The target is an EthD domain-containing protein from Mycenaceae, with a sequence that may represent a single domain: MSHRTDRVRIVVLLKRKPTLSKEEFHKHWTETHGPLFSSLDVVKRNLLKYEQAHINDPVLQQIMQMIPGAPTADWDGMAIFEAESYAKVFEVFQSEEYSKVIIPDDEKFVDRANWQMLPFDLNTVVDK

The starting design is a minibinder of 94 residues: SEERERRARRAVEELLRAMERADRTGSRREAVRVARRIQRGWRRSGRNERMGRMMQLWAFYQADLERLRRSGRDTPESRRAALREAIRLARKLV

Folding the sequences together gives this model.
């Protein structure tokens, strides 16, 4: 079995608001947004996992400088969701809780105009 | 506008009713036809928010059905459960 089918997985690619430093973005996401999001009843019911992938900005800069002329990678983070179904993920994003509590917080640190959502499936090839 | 929003509400309700009929009859053909029509209308309506949310729900429901098929869990019972969950969520959009 190559691709896992027991869950659905979605990643949301995030860019920071231009008015924030990268440090301010990562701090807000970790210390404010994460706990706020996880406090929602719909999140507790519907999500099996929520992970924040914080782009390692110093390492990314070194990688980009090593390849002159390479396309600029310009994402600040990835929010990774796992659930039993896409319907359960839909319910989270369409809930009143999300709209009233999370979207206003997003507006403080995320450039929502450049938000991208990618459903994906895992194929674990090496597992130590 | 009021006219655009009224048309959007009617379209979303039409799909919900087609889904409810699919639950009773076991056939999704009407719901599929209605969803296709709404998708075309959504583009013409300047991408009305209510219609867009319903189309997103429909797409996620279709993706859930496909995952059931791929995972070998595609049974009349699991298809019915997925449809009923989609109906529950669709009712919140009307």
């Amino acid at each position: 079995m190559s691709h896992r089918t027991d869950r659905v997985r979605i990643v949301v690619l995030l860019k920071r608001k231009p008015t924030l430093s990268k440090e301010e973005f990562h701090k807000h996401w970790t210390e404010t947004h994460g706990p706020l999001f996880s406090s929602l009843d719909v999140v507790k019911r519907n999500l099996l996992k929520y992970e924040q992938a914080h782009i390692n900005d110093p390492v990314l800069q070194q990688i980009m400088q090593m390849i002159p002329g390479a396309p600029t990678a310009d994402w600040d983070g990835m929010a990774i969701f796992e659930a039993e179904s896409y319907a359960k993920v839909f319910e989270v994003f369409q809930s009143e809780e999300y709209s009233k509590v999370i979207i206003p917080d997003d507006e403080k640190f995320v450039d929502r105009a450049n938000w991208q959502m990618l459903p994906f499936d895992l194929n674990t090839v090496v597992d130590k | 506008s009021e006219e655009r929003e009224r048309r959007a509400r009617r379209a979303v309700e039409e799909l919900l009713r087609a889904m409810e009929r699919a639950d009773r009859t076991g056939s999704r053909r009407e719901a599929v036809r209605v969803a296709r029509r709404i998708q075309r209308g959504w583009r013409r309506s300047g991408r009305n928010e209510r219609m867009g949310r319903m189309m997103q729900l429909w797409a996620f429901y279709q993706a859930d059905l496909e995952r059931l098929r791929r995972s070998g869990r595609d049974t009349p019972e699991s298809r019915r459960a997925a449809l009923r969950e989609a109906i529950r969520l669709a009712r919140k959009l009307v």

The site centers on a helical stretch of the target that presents Tyr86, Ala87 and Phe90, with the strand residue Ile10 nearby. This largely hydrophobic patch is bordered by the target's polar Glu91 and Gln94, and by a region of loop and strand that includes Thr5, Arg7, Val8 and Asp121. The binder lays its third helix across the site, while its fourth helix meets the target around Ala87, Phe90 and Glu91.

Every structure and binding outcome described here is computed, not measured. Each design introduces mutations into the current lead, meaning the best binder so far, and is compared with it. The starting design is the first lead.

## Design 1: Phe60Leu + Arg67Lys

Both mutations lie in helix 3. Phe60 rests against the target's Ile10, Tyr86 and Phe90. Arg67 touches target Thr5, Val8 and Tyr86, hydrogen bonds to the backbone of Thr5 and Arg7, and forms a salt bridge with Asp121.

The design scores far below the current lead. Leu60 keeps both aromatic partners but no longer reaches Ile10, and the binder's Leu89 loses contact with Phe90. Lys67 retains the salt bridge, gives up Tyr86, and bonds to the backbone of target Arg4 and Arg7. Poorer filling of the hydrophobic patch is a likely cause, although the two mutations cannot be separated.

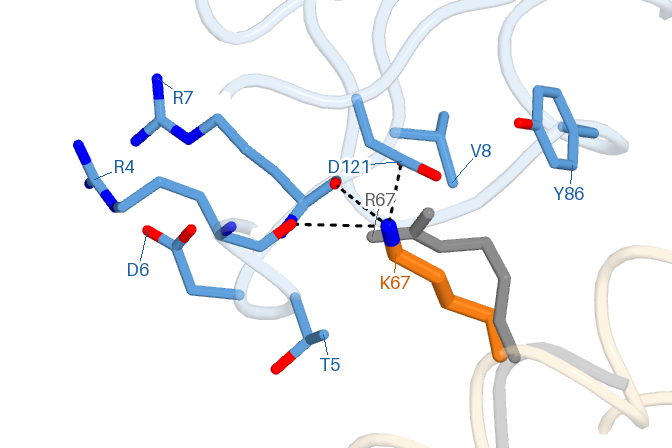
Arg67Lys, with the old side chain in gray, the new one in orange, and target residues including Arg4, Thr5, Arg7 and Asp121 in blue. Only one of the repeated predictions is pictured each time, with dashes for its possible hydrogen bonds; the text goes by what most predictions agree on, which may be fewer bonds.

## Design 2: Phe60Leu + Leu93Arg

Leucine again replaces the ring that contacts target Ile10, Tyr86 and Phe90. The second mutation affects Leu93 in helix 4, which only grazes Phe90.

Predicted affinity falls sharply, and the binder has no reliable placement on the target, so no new contacts can be described. Shrinking one hydrophobic side chain while bringing a charge close to Phe90 plausibly weakens the center of the interface.

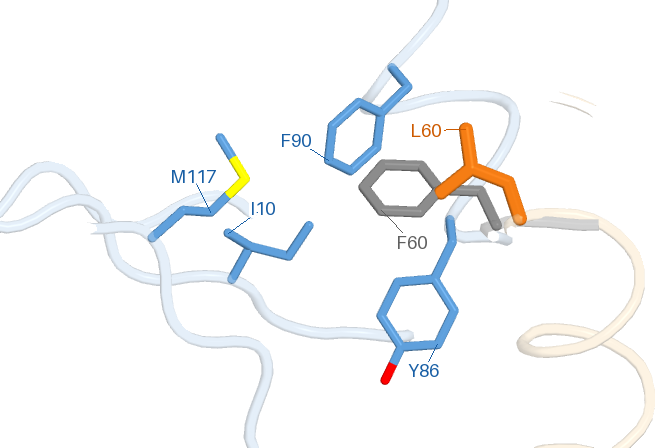
Phe60Leu, shown with target Ile10, Tyr86, Phe90 and Met117.

## Design 3: Phe60Ile + Ser71Glu

Here a β-branched isoleucine takes the place of Phe60 on the hydrophobic patch. Ser71, which touches target Thr5 from the far end of helix 3, becomes glutamate.

This pair is computed to be strongly unfavorable. Ile60 contacts target Tyr86, Ala87 and Phe90 but misses Ile10, while Glu71 stays against Thr5. Elsewhere the binder's Arg53 loses target Gln94, its Leu89 loses Phe90, and its Arg67 loses the hydrogen bond to Thr5. The scattered losses suggest that both helices sit less snugly.

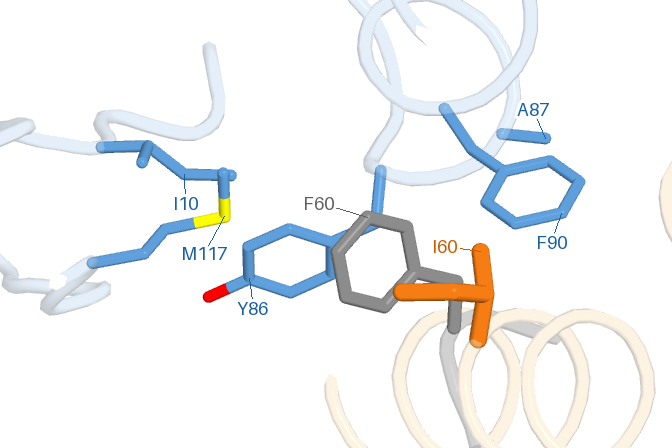
Phe60Ile beside target Ile10, Tyr86, Ala87 and Phe90.

## Design 4: Arg53His + Phe60Leu

Arg53, early in helix 3, lies against target Gln94. It becomes histidine, and Phe60 on the hydrophobic patch becomes leucine.

The design is predicted to bind much worse than the current lead. His53 preserves the Gln94 contact, leaving the reach from position 60 to target Ile10 as the only evident loss. Phe60 is never mutated alone in these designs, but their shared outcome suggests that the patch needs a large, flat ring that neither leucine nor isoleucine can imitate.

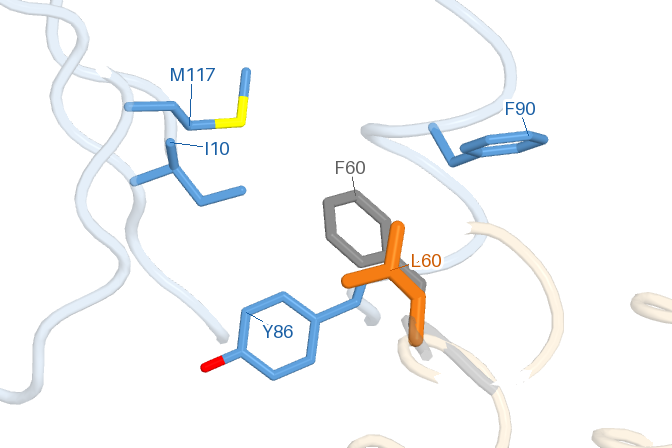
Phe60Leu among target Ile10, Tyr86, Phe90 and Met117.

## Design 5: Arg67His

This single mutation replaces the arginine that bonds to the backbone of target Thr5 and Arg7, touches Thr5, Val8 and Tyr86, and pairs with Asp121.

Predicted affinity rises, and the design becomes the current lead. His67 keeps the Thr5 backbone hydrogen bond and the contacts with Thr5 and Val8, but drops the rest, including the salt bridge. The contacts alone do not explain the gain. One possibility is that a compact ring costs less to immobilize and desolvate than a long, charged side chain.

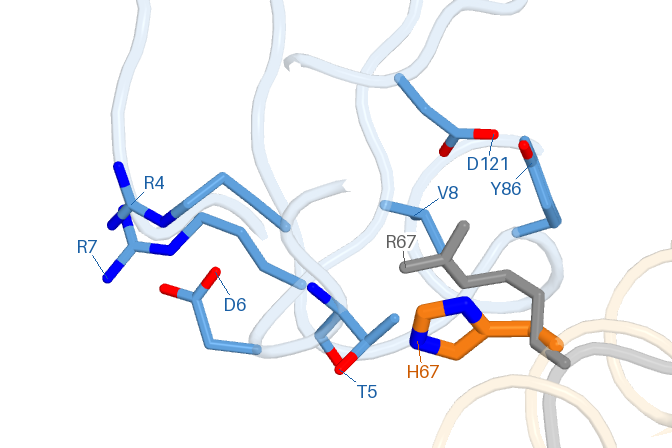
Arg67His with target Thr5, Arg7, Val8, Tyr86 and Asp121.

## Design 6: Asp64Ile

Asp64 in helix 3 sits against target Ser85 and Tyr86 and hydrogen bonds to the backbone of Tyr86 and Ala87. Isoleucine makes the position nonpolar.

The design scores far below the current lead and yields no dependable bound arrangement. Tyr86 and Ala87 begin a target helix, where backbone NH groups lack partners within the helix. The aspartate probably caps these groups, which a hydrocarbon side chain cannot do.

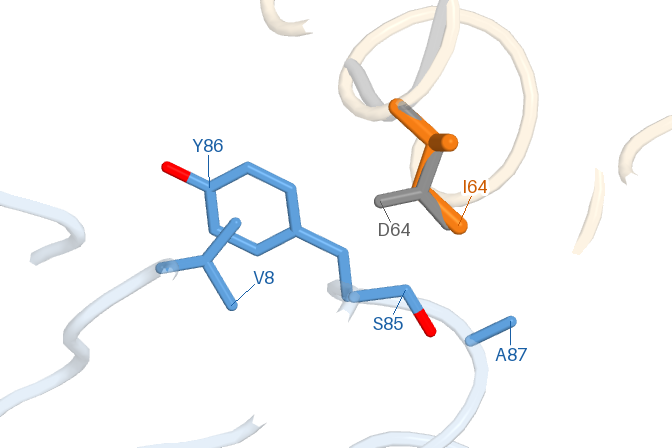
Asp64Ile, with the variant laid onto the earlier design's pose, next to target Ser85, Tyr86 and Ala87.

## Design 7: Leu57Gln

Leu57, one helical turn from the binder's Phe60, leans on target Phe90. Glutamine is similar in size but ends in a polar amide.

Predicted affinity is lower than that of the current lead. Gln57 still touches Phe90, so the difference probably lies in the quality of the contact: an amide gives up favorable interactions with water to lie against a ring that offers little in return.

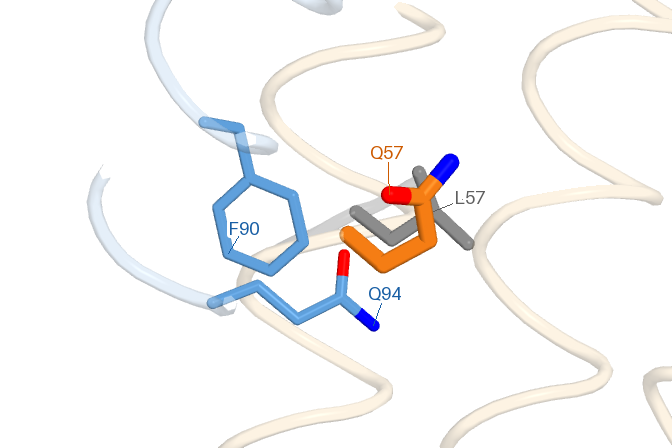
Leu57Gln near target Phe90 and Gln94.

## Design 8: Asp64Glu + Arg70Gln

The first mutation lengthens the acid that bonds to the backbone of target Tyr86 and Ala87. The second neutralizes Arg70, also in helix 3, which forms a salt bridge with target Asp121 in the current lead.

Together they are computed to be highly unfavorable, and the binder's position becomes uncertain. The extra methylene may push the carboxylate out of capping geometry, though removal of the Arg70 charge could also be responsible.

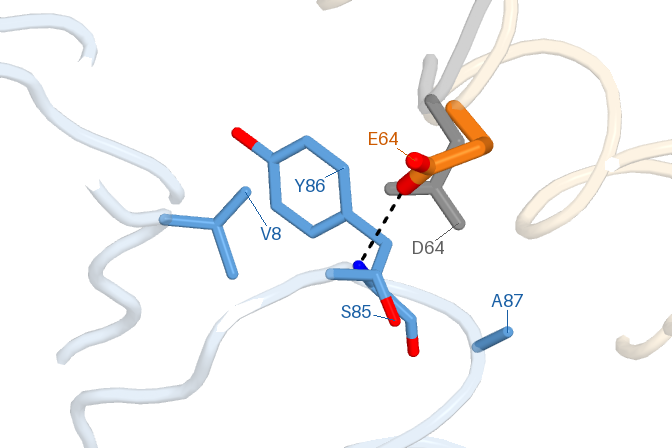
Asp64Glu with target Val8, Ser85, Tyr86 and Ala87.

## Design 9: Gln56Val + Leu89Tyr

Gln56 in helix 3 touches target Phe90 and hydrogen bonds to Gln94. Leu89 in helix 4 nestles against target Ala87, Phe90 and Glu91.

Predicted affinity falls steeply. Val56 keeps only the Phe90 contact, while Tyr89 retains the leucine's partners and adds a hydrogen bond to Glu91. The binder's Arg88 loses its salt bridge with Glu91, but its Arg53 now bonds to Gln94, and its Glu85 shifts from Glu91 to target Ser85 and Ala87. The new hydrogen bonds apparently do not offset the costs, which may include the bulk of tyrosine and the weak helix preference of valine.

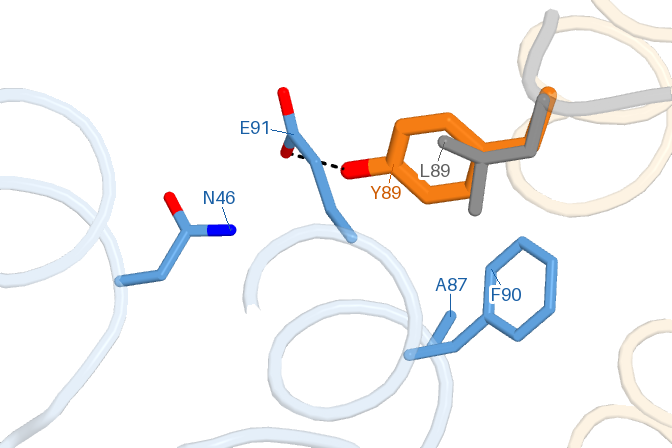
Leu89Tyr beside target Ala87, Phe90 and Glu91.

## Design 10: Leu57Met + Leu89Tyr

Both of these leucines contact target Phe90, Leu57 from helix 3 and Leu89 from helix 4, where it also meets Ala87 and Glu91.

The design is predicted to bind far worse. Met57 stays on Phe90 and Tyr89 touches Phe90 and Glu91, but the Ala87 contact passes to the binder's Glu85. The binder's Phe60 also loses target Ile10, which suggests that larger neighbors disturb the seating of the central ring.

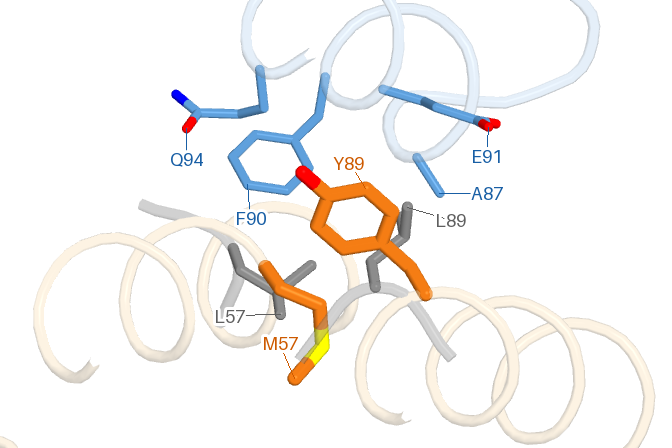
Leu57Met + Leu89Tyr with target Ala87, Phe90, Glu91 and Gln94.

## Design 11: Ala59Met

Ala59 is next to Phe60 in helix 3 but has no persistent contact with the target.

With methionine here, predicted affinity is essentially unchanged, and the current lead is retained. Met59 does not engage the target either, presumably because it points away from the site. A hydrogen bond appears between binder Arg53 and target Gln94, without a clear benefit.

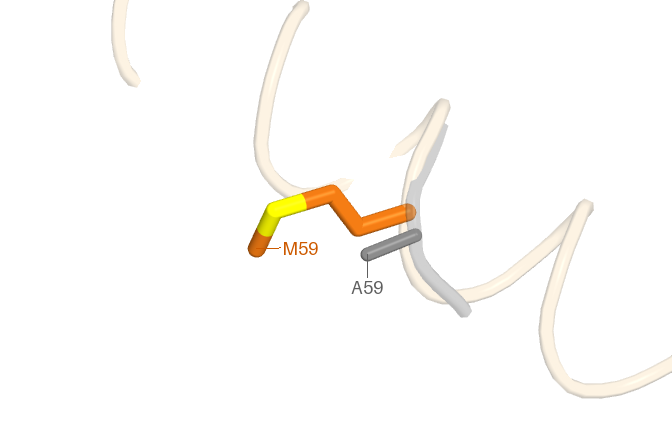
Ala59Met, with no target residue close enough to be drawn.

## Design 12: Arg70Glu + Leu89Tyr

This design reverses the charge that pairs with target Asp121 and enlarges the residue that lies on target Ala87, Phe90 and Glu91.

It scores far below the current lead. Glu70 now places a negative charge near Asp121, where repulsion is expected. Tyr89 hydrogen bonds to Glu91 but leaves Phe90, and the binder's Phe60 again loses target Ile10. In all three designs containing Tyr89, binder Glu85 moves toward target Ser85 and Ala87, hinting that tyrosine displaces helix 4, although a second mutation is always present.

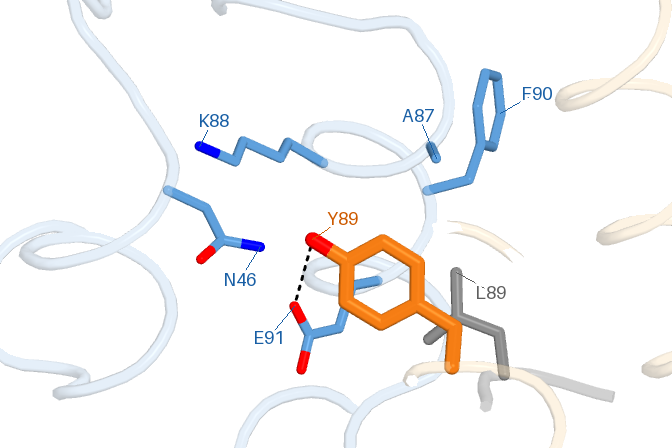
Leu89Tyr among target Ala87, Lys88, Phe90 and Glu91.

## Design 13: Gly41Leu + Gln56Met

Gly41 lies in helix 2 and makes no lasting target contact. Gln56 touches target Phe90 and hydrogen bonds to Gln94.

The pair is computed to be favorable, and both mutations join Arg67His in the current lead. Met56 keeps the Phe90 contact without the hydrogen bond, and Leu41 stays off the interface. A flexible, nonpolar methionine may cover the ring better than glutamine or the short valine of design 9. Replacing glycine may also stabilize helix 2, so neither mutation can be credited alone.

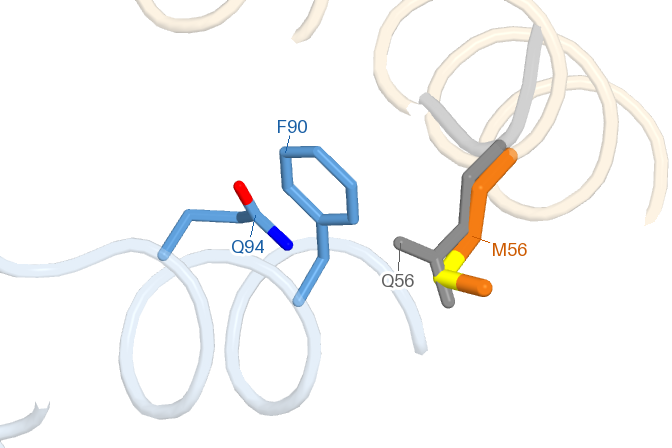
Gln56Met near target Phe90 and Gln94.

## Design 14: Ser71Leu

The small, polar Ser71 contacts target Thr5 at the edge of the site, and leucine adds hydrophobic bulk there.

The design is predicted to bind worse than the current lead. Leu71 still touches Thr5, while the binder's His67 loses its packing against that residue and regains a backbone hydrogen bond to it that had lapsed in the lead. A larger side chain may crowd this loop, a reading compatible with Ser71Glu in design 3.

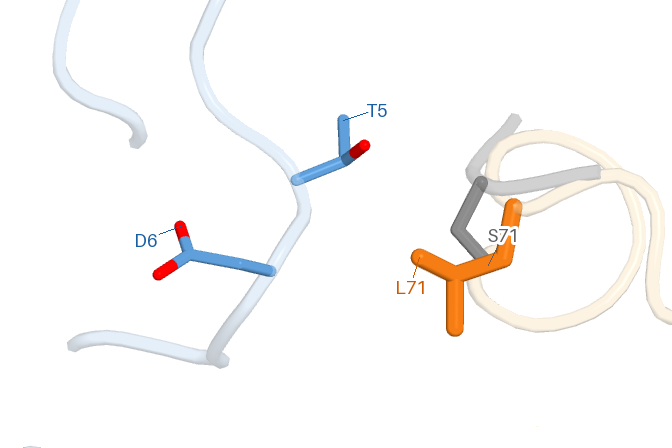
Ser71Leu beside target Thr5 and Asp6.

## Design 15: Asp74Ser + Lys92Pro

Asp74, in the loop between helices 3 and 4, has no regular partner on the target. Lys92, close to the binder's C-terminus, forms a salt bridge with target Glu91.

Predicted affinity is higher, and this design takes over as the current lead. Neither new residue holds a target contact, and binder Arg53 slips away from target Gln94. However, the binder's Phe60 now also reaches target Val89 and Met117, and its His67 bonds to the Thr5 backbone. Proline may reshape the end of helix 4, or serine may alter the loop, in a way that lets the central ring settle deeper.

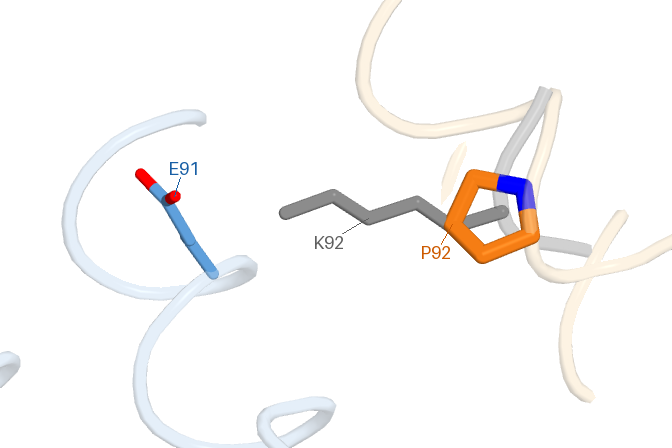
Lys92Pro with target Glu91.

## Design 16: Ile38Met + Ala63Gly

Ile38 in helix 2 is outside the interface. Ala63 in helix 3 presses its methyl group against target Tyr86.

Predicted affinity falls by a wide margin, and the binder shifts on the target. Gly63 leaves Tyr86 and only brushes target Ala87, Phe90, Glu91 and Gln94, while binder Phe60 loses Val89. Glycine probably removes a close-fitting contact and loosens the helix, although Met38, still off the interface, could disturb the binder's own fold.

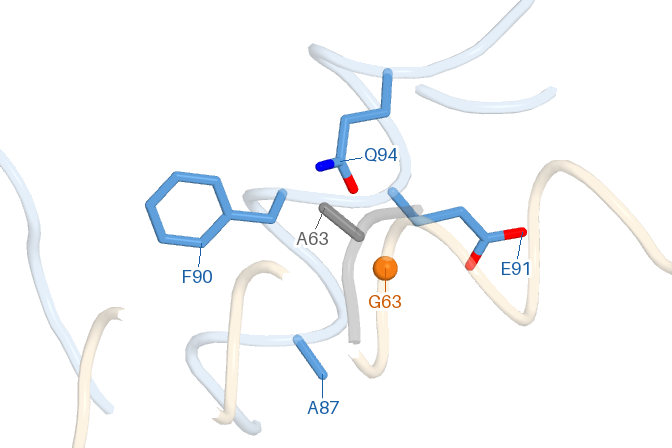
Ala63Gly, with the old binder laid onto the new pose, near target Ala87, Phe90, Glu91 and Gln94.

## Design 17: Arg53Asn + Leu89Gly

In the current lead, Arg53 has only marginal contact with target Phe90 and Gln94, whereas Leu89 rests on Ala87, Phe90 and Glu91.

The combination scores far lower. Asn53 touches Gln94, but Gly89 retains just a trace of contact with Phe90. The binder's Leu93 moves onto Phe90, and its Glu85 toward target Ser85 and Ala87. These adjustments probably cannot make up for the missing leucine and a more flexible helix 4.

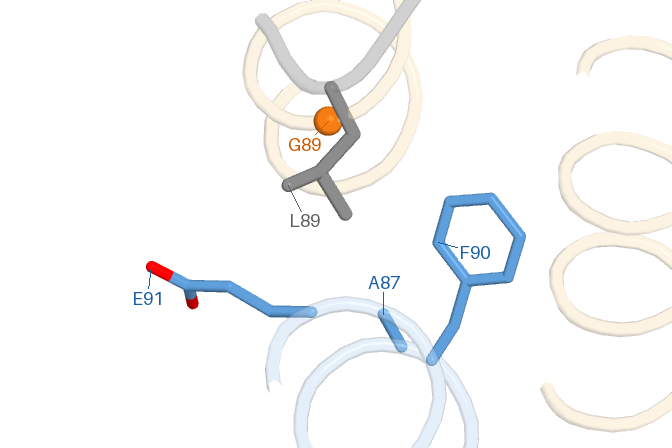
Leu89Gly beside target Ala87, Phe90 and Glu91.

## Design 18: Asp64Ala + Glu85Phe

Two acidic residues become nonpolar. Asp64 bonds to the backbone of target Tyr86 and Ala87, while Glu85 in helix 4 sits near the similarly charged target Glu91.

The design is predicted to bind much worse, with no well-defined complex. Any relief of charge repulsion appears to be outweighed. Phe85 may contribute, but every design that replaces Asp64 loses a reliable placement, which supports an anchoring role for the aspartate.

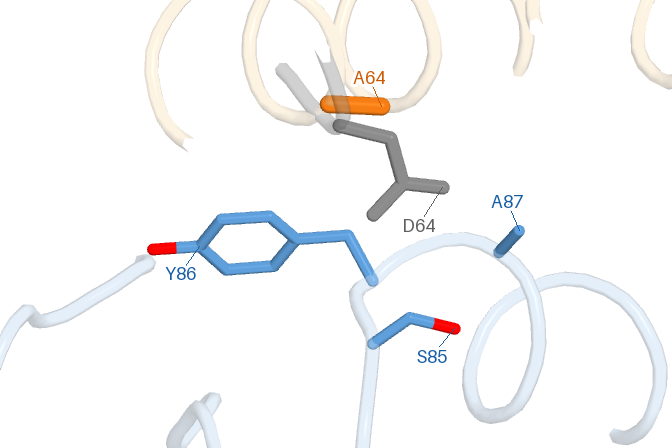
Asp64Ala with target Ser85, Tyr86 and Ala87.

## Design 19: Gln62Glu

Gln62 in helix 3 has no sustained contact with the target, and glutamate adds a negative charge with little change in shape.

The design scores about level with the current lead, and the mutation is not carried forward. Glu62 also stays clear of the target, which likely explains the lack of effect.

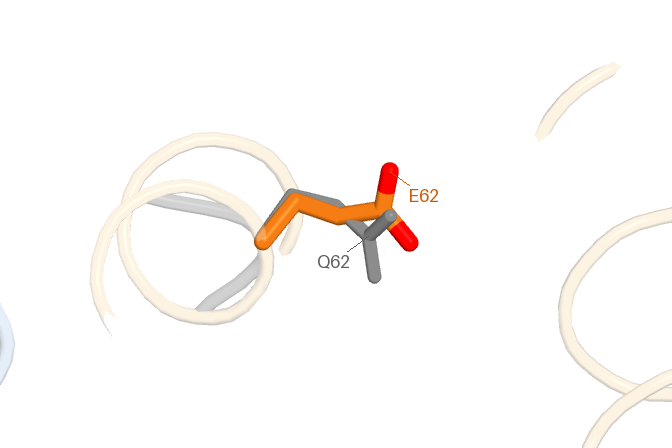
Gln62Glu, with no target residue near enough to appear.

## The final design and the preferences of the site

The best design overall is design 15, which carries Gly41Leu + Gln56Met + Arg67His + Asp74Ser + Lys92Pro. It is predicted to bind far better than the starting design, through a confidently modelled interface.

Its sequence is: SEERERRARRAVEELLRAMERADRTGSRREAVRVARRIQRLWRRSGRNERMGRMMMLWAFYQADLEHLRRSGRSTPESRRAALREAIRLARPLV

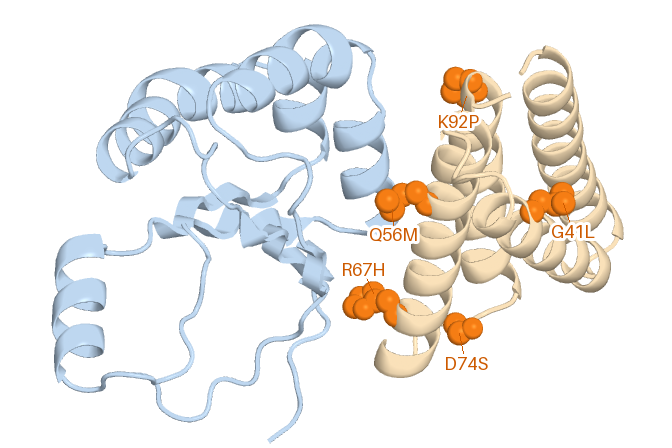
The final complex, with the target in pale blue, the binder in pale orange, and the side chains that differ from the start as orange spheres.

The predictions favor a binder built around two residues of helix 3. Phe60 fills the hydrophobic patch formed by target Ile10, Tyr86, Val89, Phe90 and Met117, and Asp64 offers a short carboxylate to the backbone of target Tyr86 and Ala87. Around them, the favored side chains are nonpolar and closely fitted: the binder's Met56, Leu57 and Leu89 surround target Phe90, and its Ala63 meets Tyr86.

At the target's Thr5 loop, the predictions favor histidine over arginine at binder position 67 and a small serine at 71. The binder's Arg70 and Arg88 complement target Asp121 and Glu91, although neither is tested alone, and the salt bridges from positions 67 and 92 are given up in designs whose predicted affinity rises. The mutations at noncontacting positions 59 and 62 make little difference.

The computed outcomes argue against smaller aliphatic residues at binder position 60, replacement of Asp64, a polar residue at 57, bulk at 71, a negative charge at 70, glycine at 63, and either glycine or tyrosine at 89. Several of these cautions rest on paired mutations. Overall, the predictions favor a well-seated aromatic ring and an intact helix cap over additional polar contacts at the rim.